Q: How can a small protein grip a site that mixes strands, greasy helix faces and acidic side chains, when burying a polar group without a partner costs energy? The target is a Streptomyces HicB family antitoxin, from a type II toxin-antitoxin system, and the binder has 75 residues.

Target: MADQRVTFHIHYTPDEGGYNALEPVTGTTSWGRDLAEAKAMITEALELYFAEVSREDAEAIAARQADAWSGDVDVTVQAA

Starting binder: SNIRRVKIMVFVEGKSLEEALEDLERKVREAAEELGVDEEEFEKLLRRLLRRAEFAFAAQGKYRSTLSDFVEVED

The two are predicted to dock like this:
Amino acid sequence: MADQRVTFHIHYTPDEGGYNALEPVTGTTSWGRDLAEAKAMITEALELYFAEVSREDAEAIAARQADAWSGDVDVTVQAA
Amino acid sequence: SNIRRVKIMVFVEGKSLEEALEDLERKVREAAEELGVDEEEFEKLLRRLLRRAEFAFAAQGKYRSTLSDFVEVED
């Protein structure tokens, strides 16, 4: 029926002269030579993910994302 | 120049880490063969995707993911 819009938080890290993009809820990942390309690629990858998973899984993920938010924490990391 | 960048994007899934990584390799090899990617470029691509898949699986605690990257192909 009507398409559903779902918002995801993407984690970008520098890698191999460009950027990895990771969406941690689905584990979807992509790469681009700059942030714009990485964003376009992770968007397309997420669309494929939802085309491949069951309707039940897609609806469950969408419901969780409707209430999700993100934040930051500081962690002290001990030297080995 | 007869070299171009082409996109490879695969959905992978397994009941275990080993099965999911085997699914990844199989699908990437199939895509690489269809695109005419030589063995050296295929091995570079597969190494990058395996590293990212292991990270992605750890992040979600599940053995499924969609992964994408680019590879160079000669016309």

A: All structures and binding outcomes here are computed, not measured. Edited residues are the binder's, and the residues they touch are the target's. Each variant is compared with the working design, the best so far.

Q: A59 lies in the binder's second helix, with no assignable contacts because the starting design has no reliable pose. Might A59→V be expected to bind more poorly?

A: No, it should bind far better, and it becomes the working design. V59 rests against target P24. The larger, branched side chain plausibly gives the helix a nonpolar foothold on the proline ring.

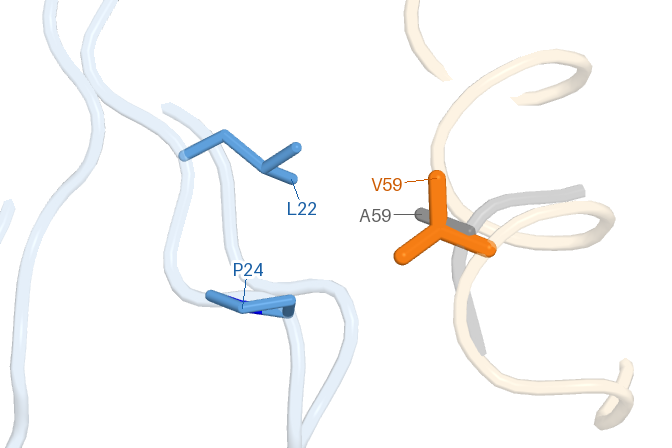
A59→V beside target L22 and P24, with the old side chain gray, the new one orange and target residues blue. Dashes in these pictures mark polar contacts in a single prediction; the description keeps to bonds found in a majority of the models.

Q: F55 and A56, in that helix, touch L22 and G27. F70, in the second strand, lies against W31, E37 and M41. How does F55→S/A56→L/F70→M compare?

A: It probably underperforms the working design. L56 still meets G27, but S55 loses L22, M70 keeps only M41, and binder R52 loses its salt bridge to target D15. Lost aromatic packing is a likely cause, though no edit is isolated.

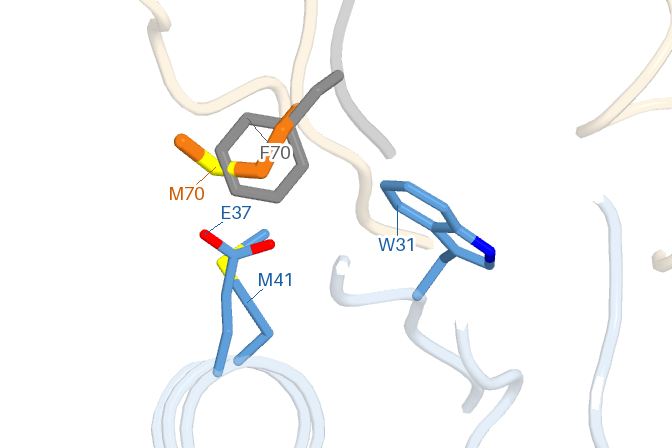
F70→M with target W31, E37 and M41.

Q: L50 has no lasting target contact, F55 touches L22, and S65, in the second strand, hydrogen-bonds to G27's backbone. Is L50→K/F55→Y/S65→F worse at binding?

A: Yes, it is predicted to be worse. K50 makes no stable contact and Y55 keeps L22, while F65 only grazes G27. The missing hydrogen bond may be responsible.

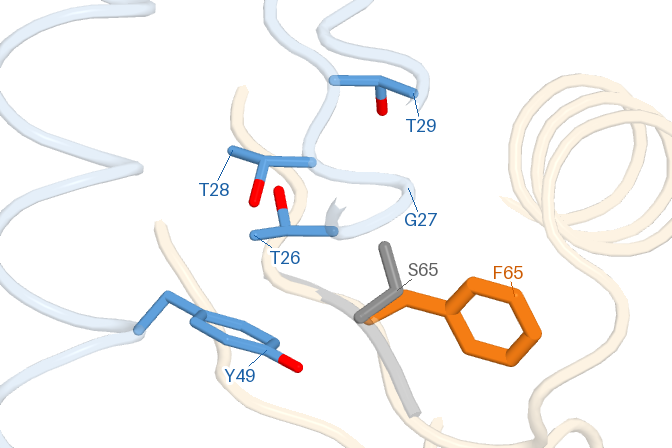
S65→F with target T26, G27, T28, T29 and Y49.

Q: On the second strand, binder R64 hydrogen-bonds to Y49, lies against Y49 and V53, and forms a salt bridge with D57. L67 touches T29. Good or bad for binding: R64→K/L67→A?

A: Very bad, by prediction, with no reliable pose remaining. Lysine keeps the charge but lacks arginine's flat, hydrogen-bonding head, and alanine offers less packing surface. Either loss could matter.

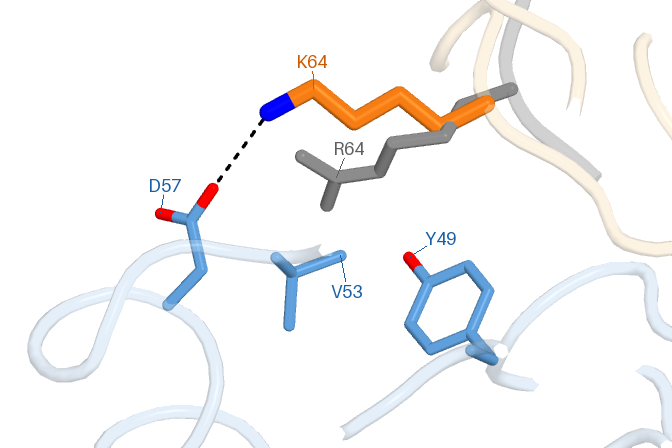
R64→K with target Y49, V53 and D57.

Q: F70 sits against W31, E37 and M41. Does F70→P reduce the binder's hold?

A: Yes, the predicted hold falls sharply, and the binder cannot be placed with confidence. Proline removes the aromatic ring and a backbone NH, probably harming both packing and strand geometry.

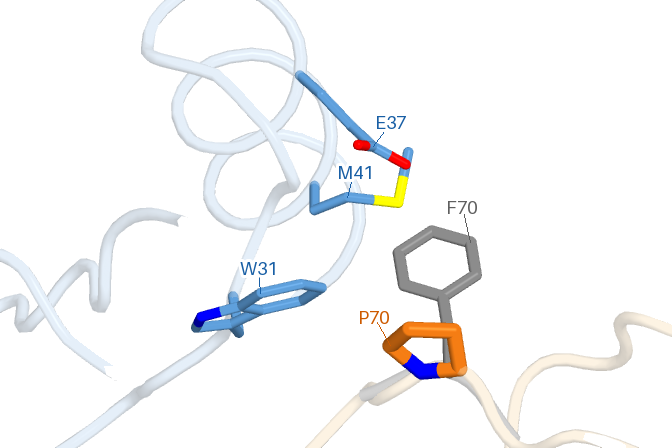
F70→P with target W31, E37 and M41.

Q: T66 and S68 both make backbone hydrogen bonds with T29. T66 also touches A45 and L48, and S68 hydrogen-bonds to S30. Does T66→V/S68→L make the binder less sticky?

A: No, it is modelled as stickier, and both edits enter the working design. V66 keeps its contacts and adds T28 and Y49. L68 trades the S30 hydrogen bond for packing on S30, M41 and A45, and adds backbone pairing with W31. Valine swaps threonine's hydroxyl for a methyl, which likely suits these nonpolar neighbours, though the credit cannot be divided.

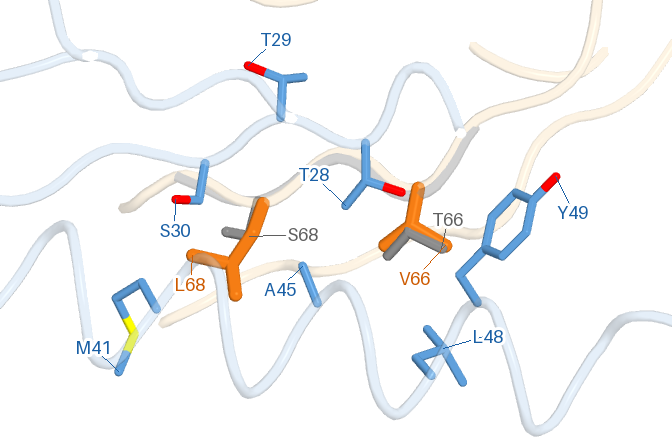
T66→V/S68→L with target T28, T29, S30, M41, A45, L48 and Y49.

Q: M9, in the first strand, touches E44, A45 and L48. Q60, in the second helix, touches T26 and G27 and hydrogen-bonds to T26's backbone. L68 pairs with T29 and W31 and packs against S30, M41 and A45. Might M9→I/Q60→S/L68→S bind more poorly?

A: No, far better binding is expected, and all three edits carry forward. I9 has methionine's partners, S60 merely brushes P24 through G27, and S68 regains the S30 hydrogen bond while staying paired. Isoleucine may stiffen the strand, but the contacts do not explain so large a gain. Leucine at 68 is evidently dispensable here.

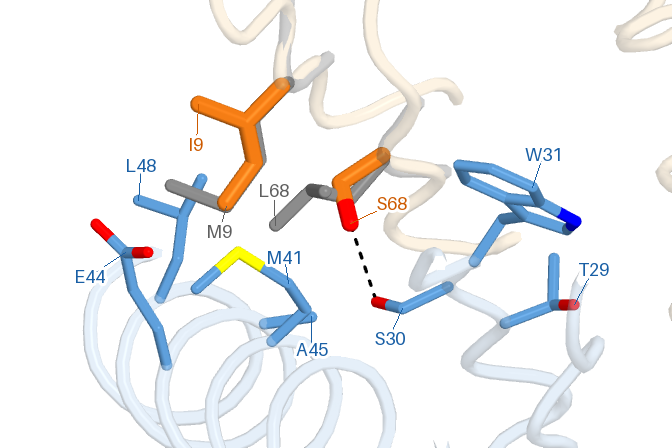
L68→S and M9→I with target T29, S30, W31, M41, E44, A45 and L48.

Q: S65 still hydrogen-bonds to G27's backbone. How does S65→F compare on its own?

A: It probably underperforms by a wide margin. F65 only skims T26, G27, T28 and Y49, while binder R64 stops packing on Y49 and L67 leaves T29. The ring cannot replace the hydroxyl's bond and seems to unsettle its neighbours.

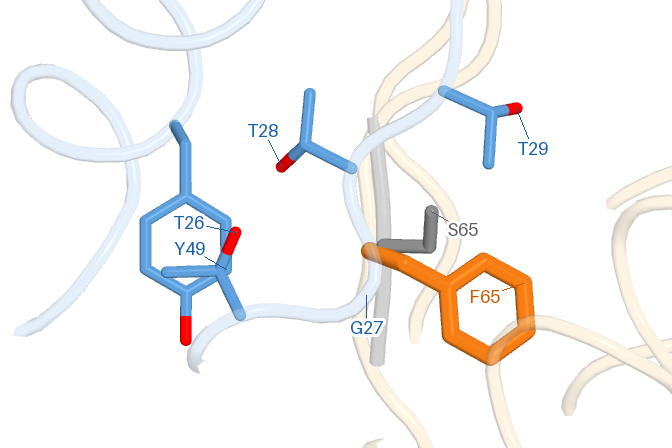
S65→F with target T26, G27, T28, T29 and Y49.

Q: I9 touches E44, A45 and L48, and S65 bonds to G27. Is I9→M/S65→F worse at binding?

A: Yes, much worse in the prediction. M9 keeps the same partners, and F65 again loses the hydrogen bond. Since S65→F alone does comparable harm, this says little about position 9.

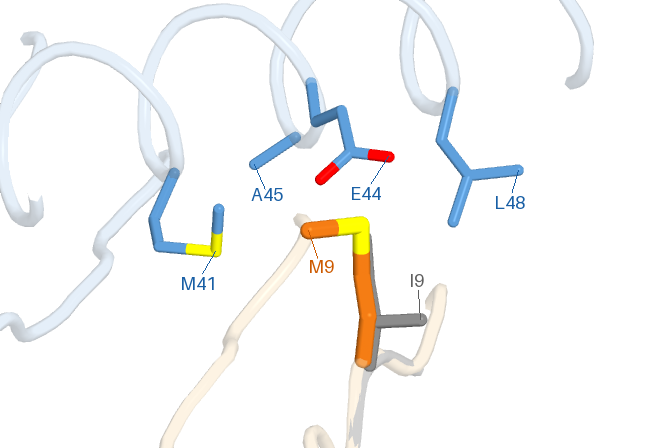
I9→M with target M41, E44, A45 and L48.

Q: The serines at 65 and 68 hydrogen-bond to G27 and S30, and L67 touches T29. Good or bad for binding: S65→A/L67→F/S68→A?

A: Bad, as modelled. The alanines still touch G27 and S30, and A68 keeps its backbone pairing, but both hydroxyl bonds vanish. F67 hardly reaches G27 or T29. This suggests that small size alone is insufficient, although the phenylalanine may share the blame.

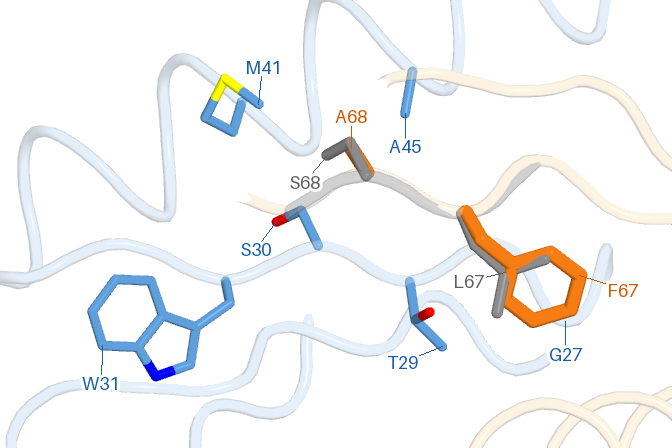
S68→A and L67→F with target G27, T29, S30, W31, M41 and A45.

Q: In the current working design, F70 still meets W31, E37 and M41. Does F70→P weaken the hold here?

A: Yes, the expected hold is greatly reduced, again without a dependable pose. The gains elsewhere apparently cannot make up for proline here.

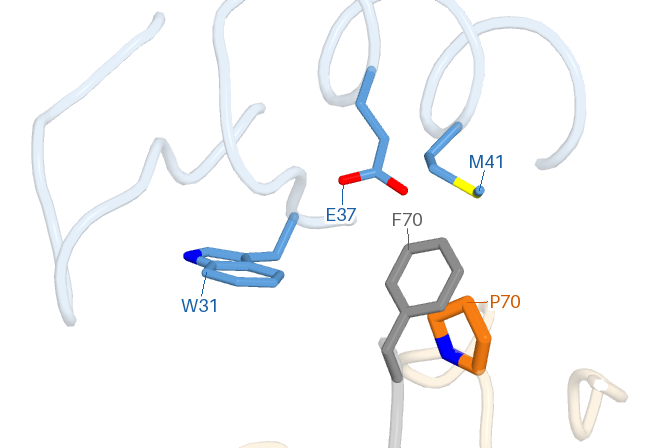
F70→P with target W31, E37 and M41.

Q: D38 is in a binder loop with no persistent target contact, and F70 has those same partners. Does D38→S/F70→P make the binder less sticky?

A: Yes, it is predicted to be far less sticky. A pose does emerge, but S38 has no steady partner and P70 only grazes M41. Binder R64 also loses V53 and D57, suggesting that the disturbance travels along the strand.

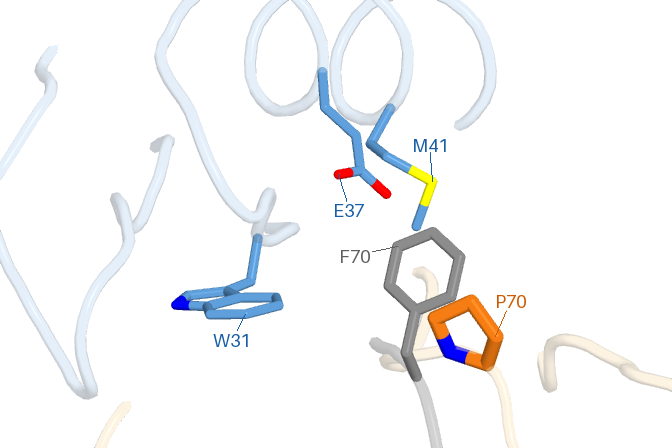
F70→P with target W31, E37 and M41.

Q: R5, in the first strand, forms a salt bridge with E37 and lies against the like-charged R33. D69, in the second, barely reaches W31. Might R5→A/D69→T bind more poorly?

A: Yes, poorer binding is expected. A5 scarcely touches R33, and T69 only brushes W31 and M41. Losing the E37 bridge and the packing may outweigh any relief from repulsion.

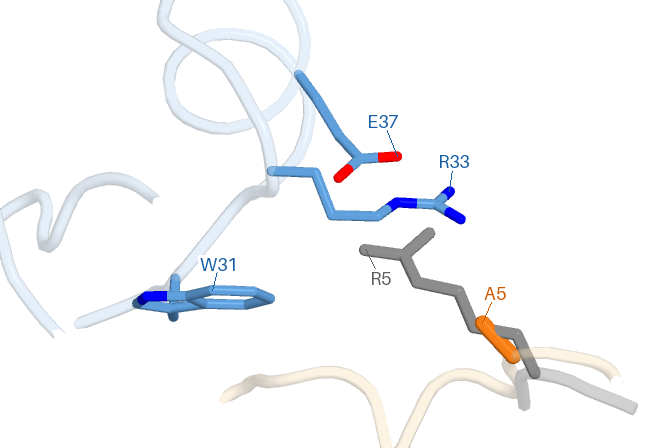
R5→A with target W31, R33 and E37.

Q: R5 meets R33 and E37, F55 touches L22, and A56 touches G27. How does R5→I/F55→L/A56→E compare?

A: It probably underperforms badly, and no trustworthy pose is found. Isoleucine cannot form a salt bridge, leucine lacks the ring, and glutamate puts charge where a methyl sat. Any of these could contribute.

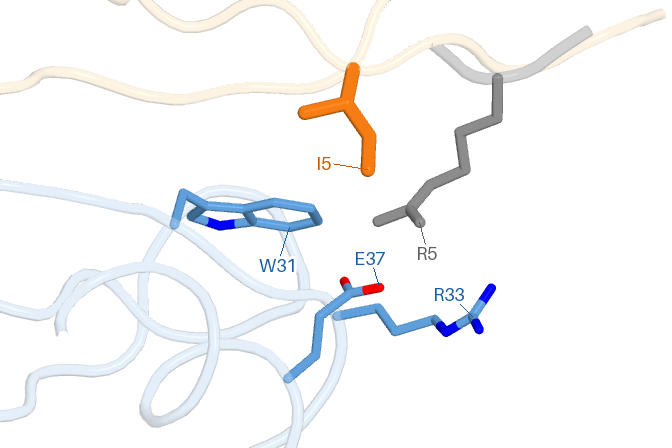
R5→I with target W31, R33 and E37, the variant laid onto the earlier design's pose.

Q: L67 rests on T29. Is L67→V worse at binding?

A: No, the two are predicted to be comparable, and the working design keeps leucine. V67 also rests on T29, and binder D69 now packs against W31. Either medium-sized aliphatic side chain seems adequate.

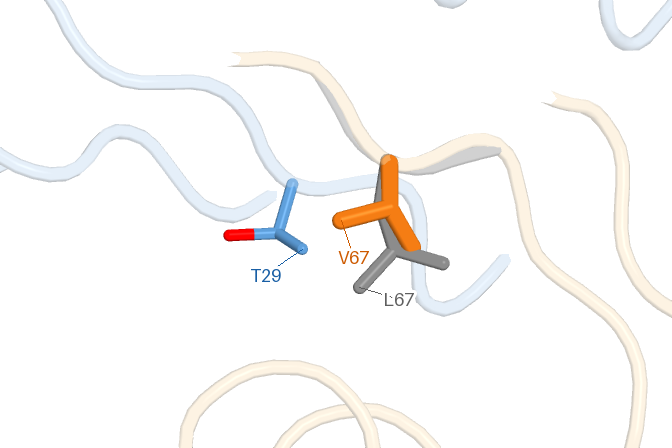
L67→V with target T29.

Q: R5 bridges to E37. R52, in the second helix, bridges to D15 and lies against W31. Good or bad for binding: R5→K/R52→K?

A: Very bad, according to the prediction, with no credible pose. Both charges survive, so arginine's reach or flat guanidinium group probably matters at one position or both.

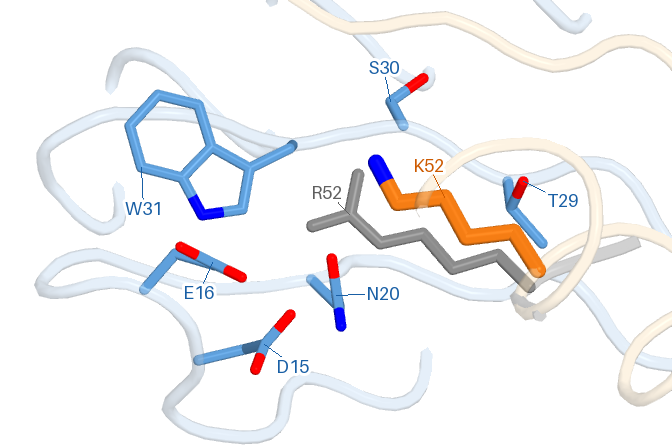
R52→K with target D15, E16, N20, T29, S30 and W31.

Q: Which design is best overall?

A: The one carrying M9→I/A59→V/Q60→S/T66→V, with serine restored at 68. It has a confidently modelled interface and is predicted to bind far better than the start.

Final binder: SNIRRVKIIVFVEGKSLEEALEDLERKVREAAEELGVDEEEFEKLLRRLLRRAEFAFAVSGKYRSVLSDFVEVED

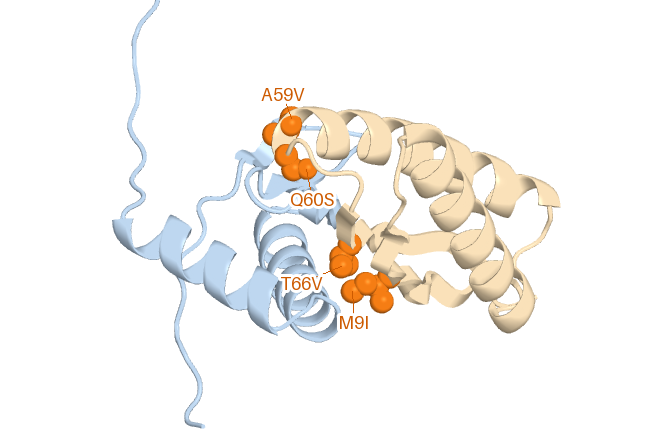
The final complex, target pale blue and binder pale orange, with side chains that differ from the start as orange spheres.

Q: What does this target want from a binder?

A: The predictions favor a strand that pairs with target T29 and W31 through the backbone of binder positions 66 and 68. Along it, they favor serines at 65 and 68 for G27 and S30, leucine or valine at 67, and phenylalanine at 70 against W31, E37 and M41.

Nonpolar binder residues cover the rest: I9 and V66 on target A45 and L48, F55 on L22, and V59 on L22 and P24. Binder arginines 5, 52 and 64 pair with target E37, D15 and D57. Evidence is firmest for positions 59, 65, 67 and 70, which are edited singly.

The predictions disfavor proline at 70 and phenylalanine at 65 and, less certainly, removing those arginines, even in exchange for lysine.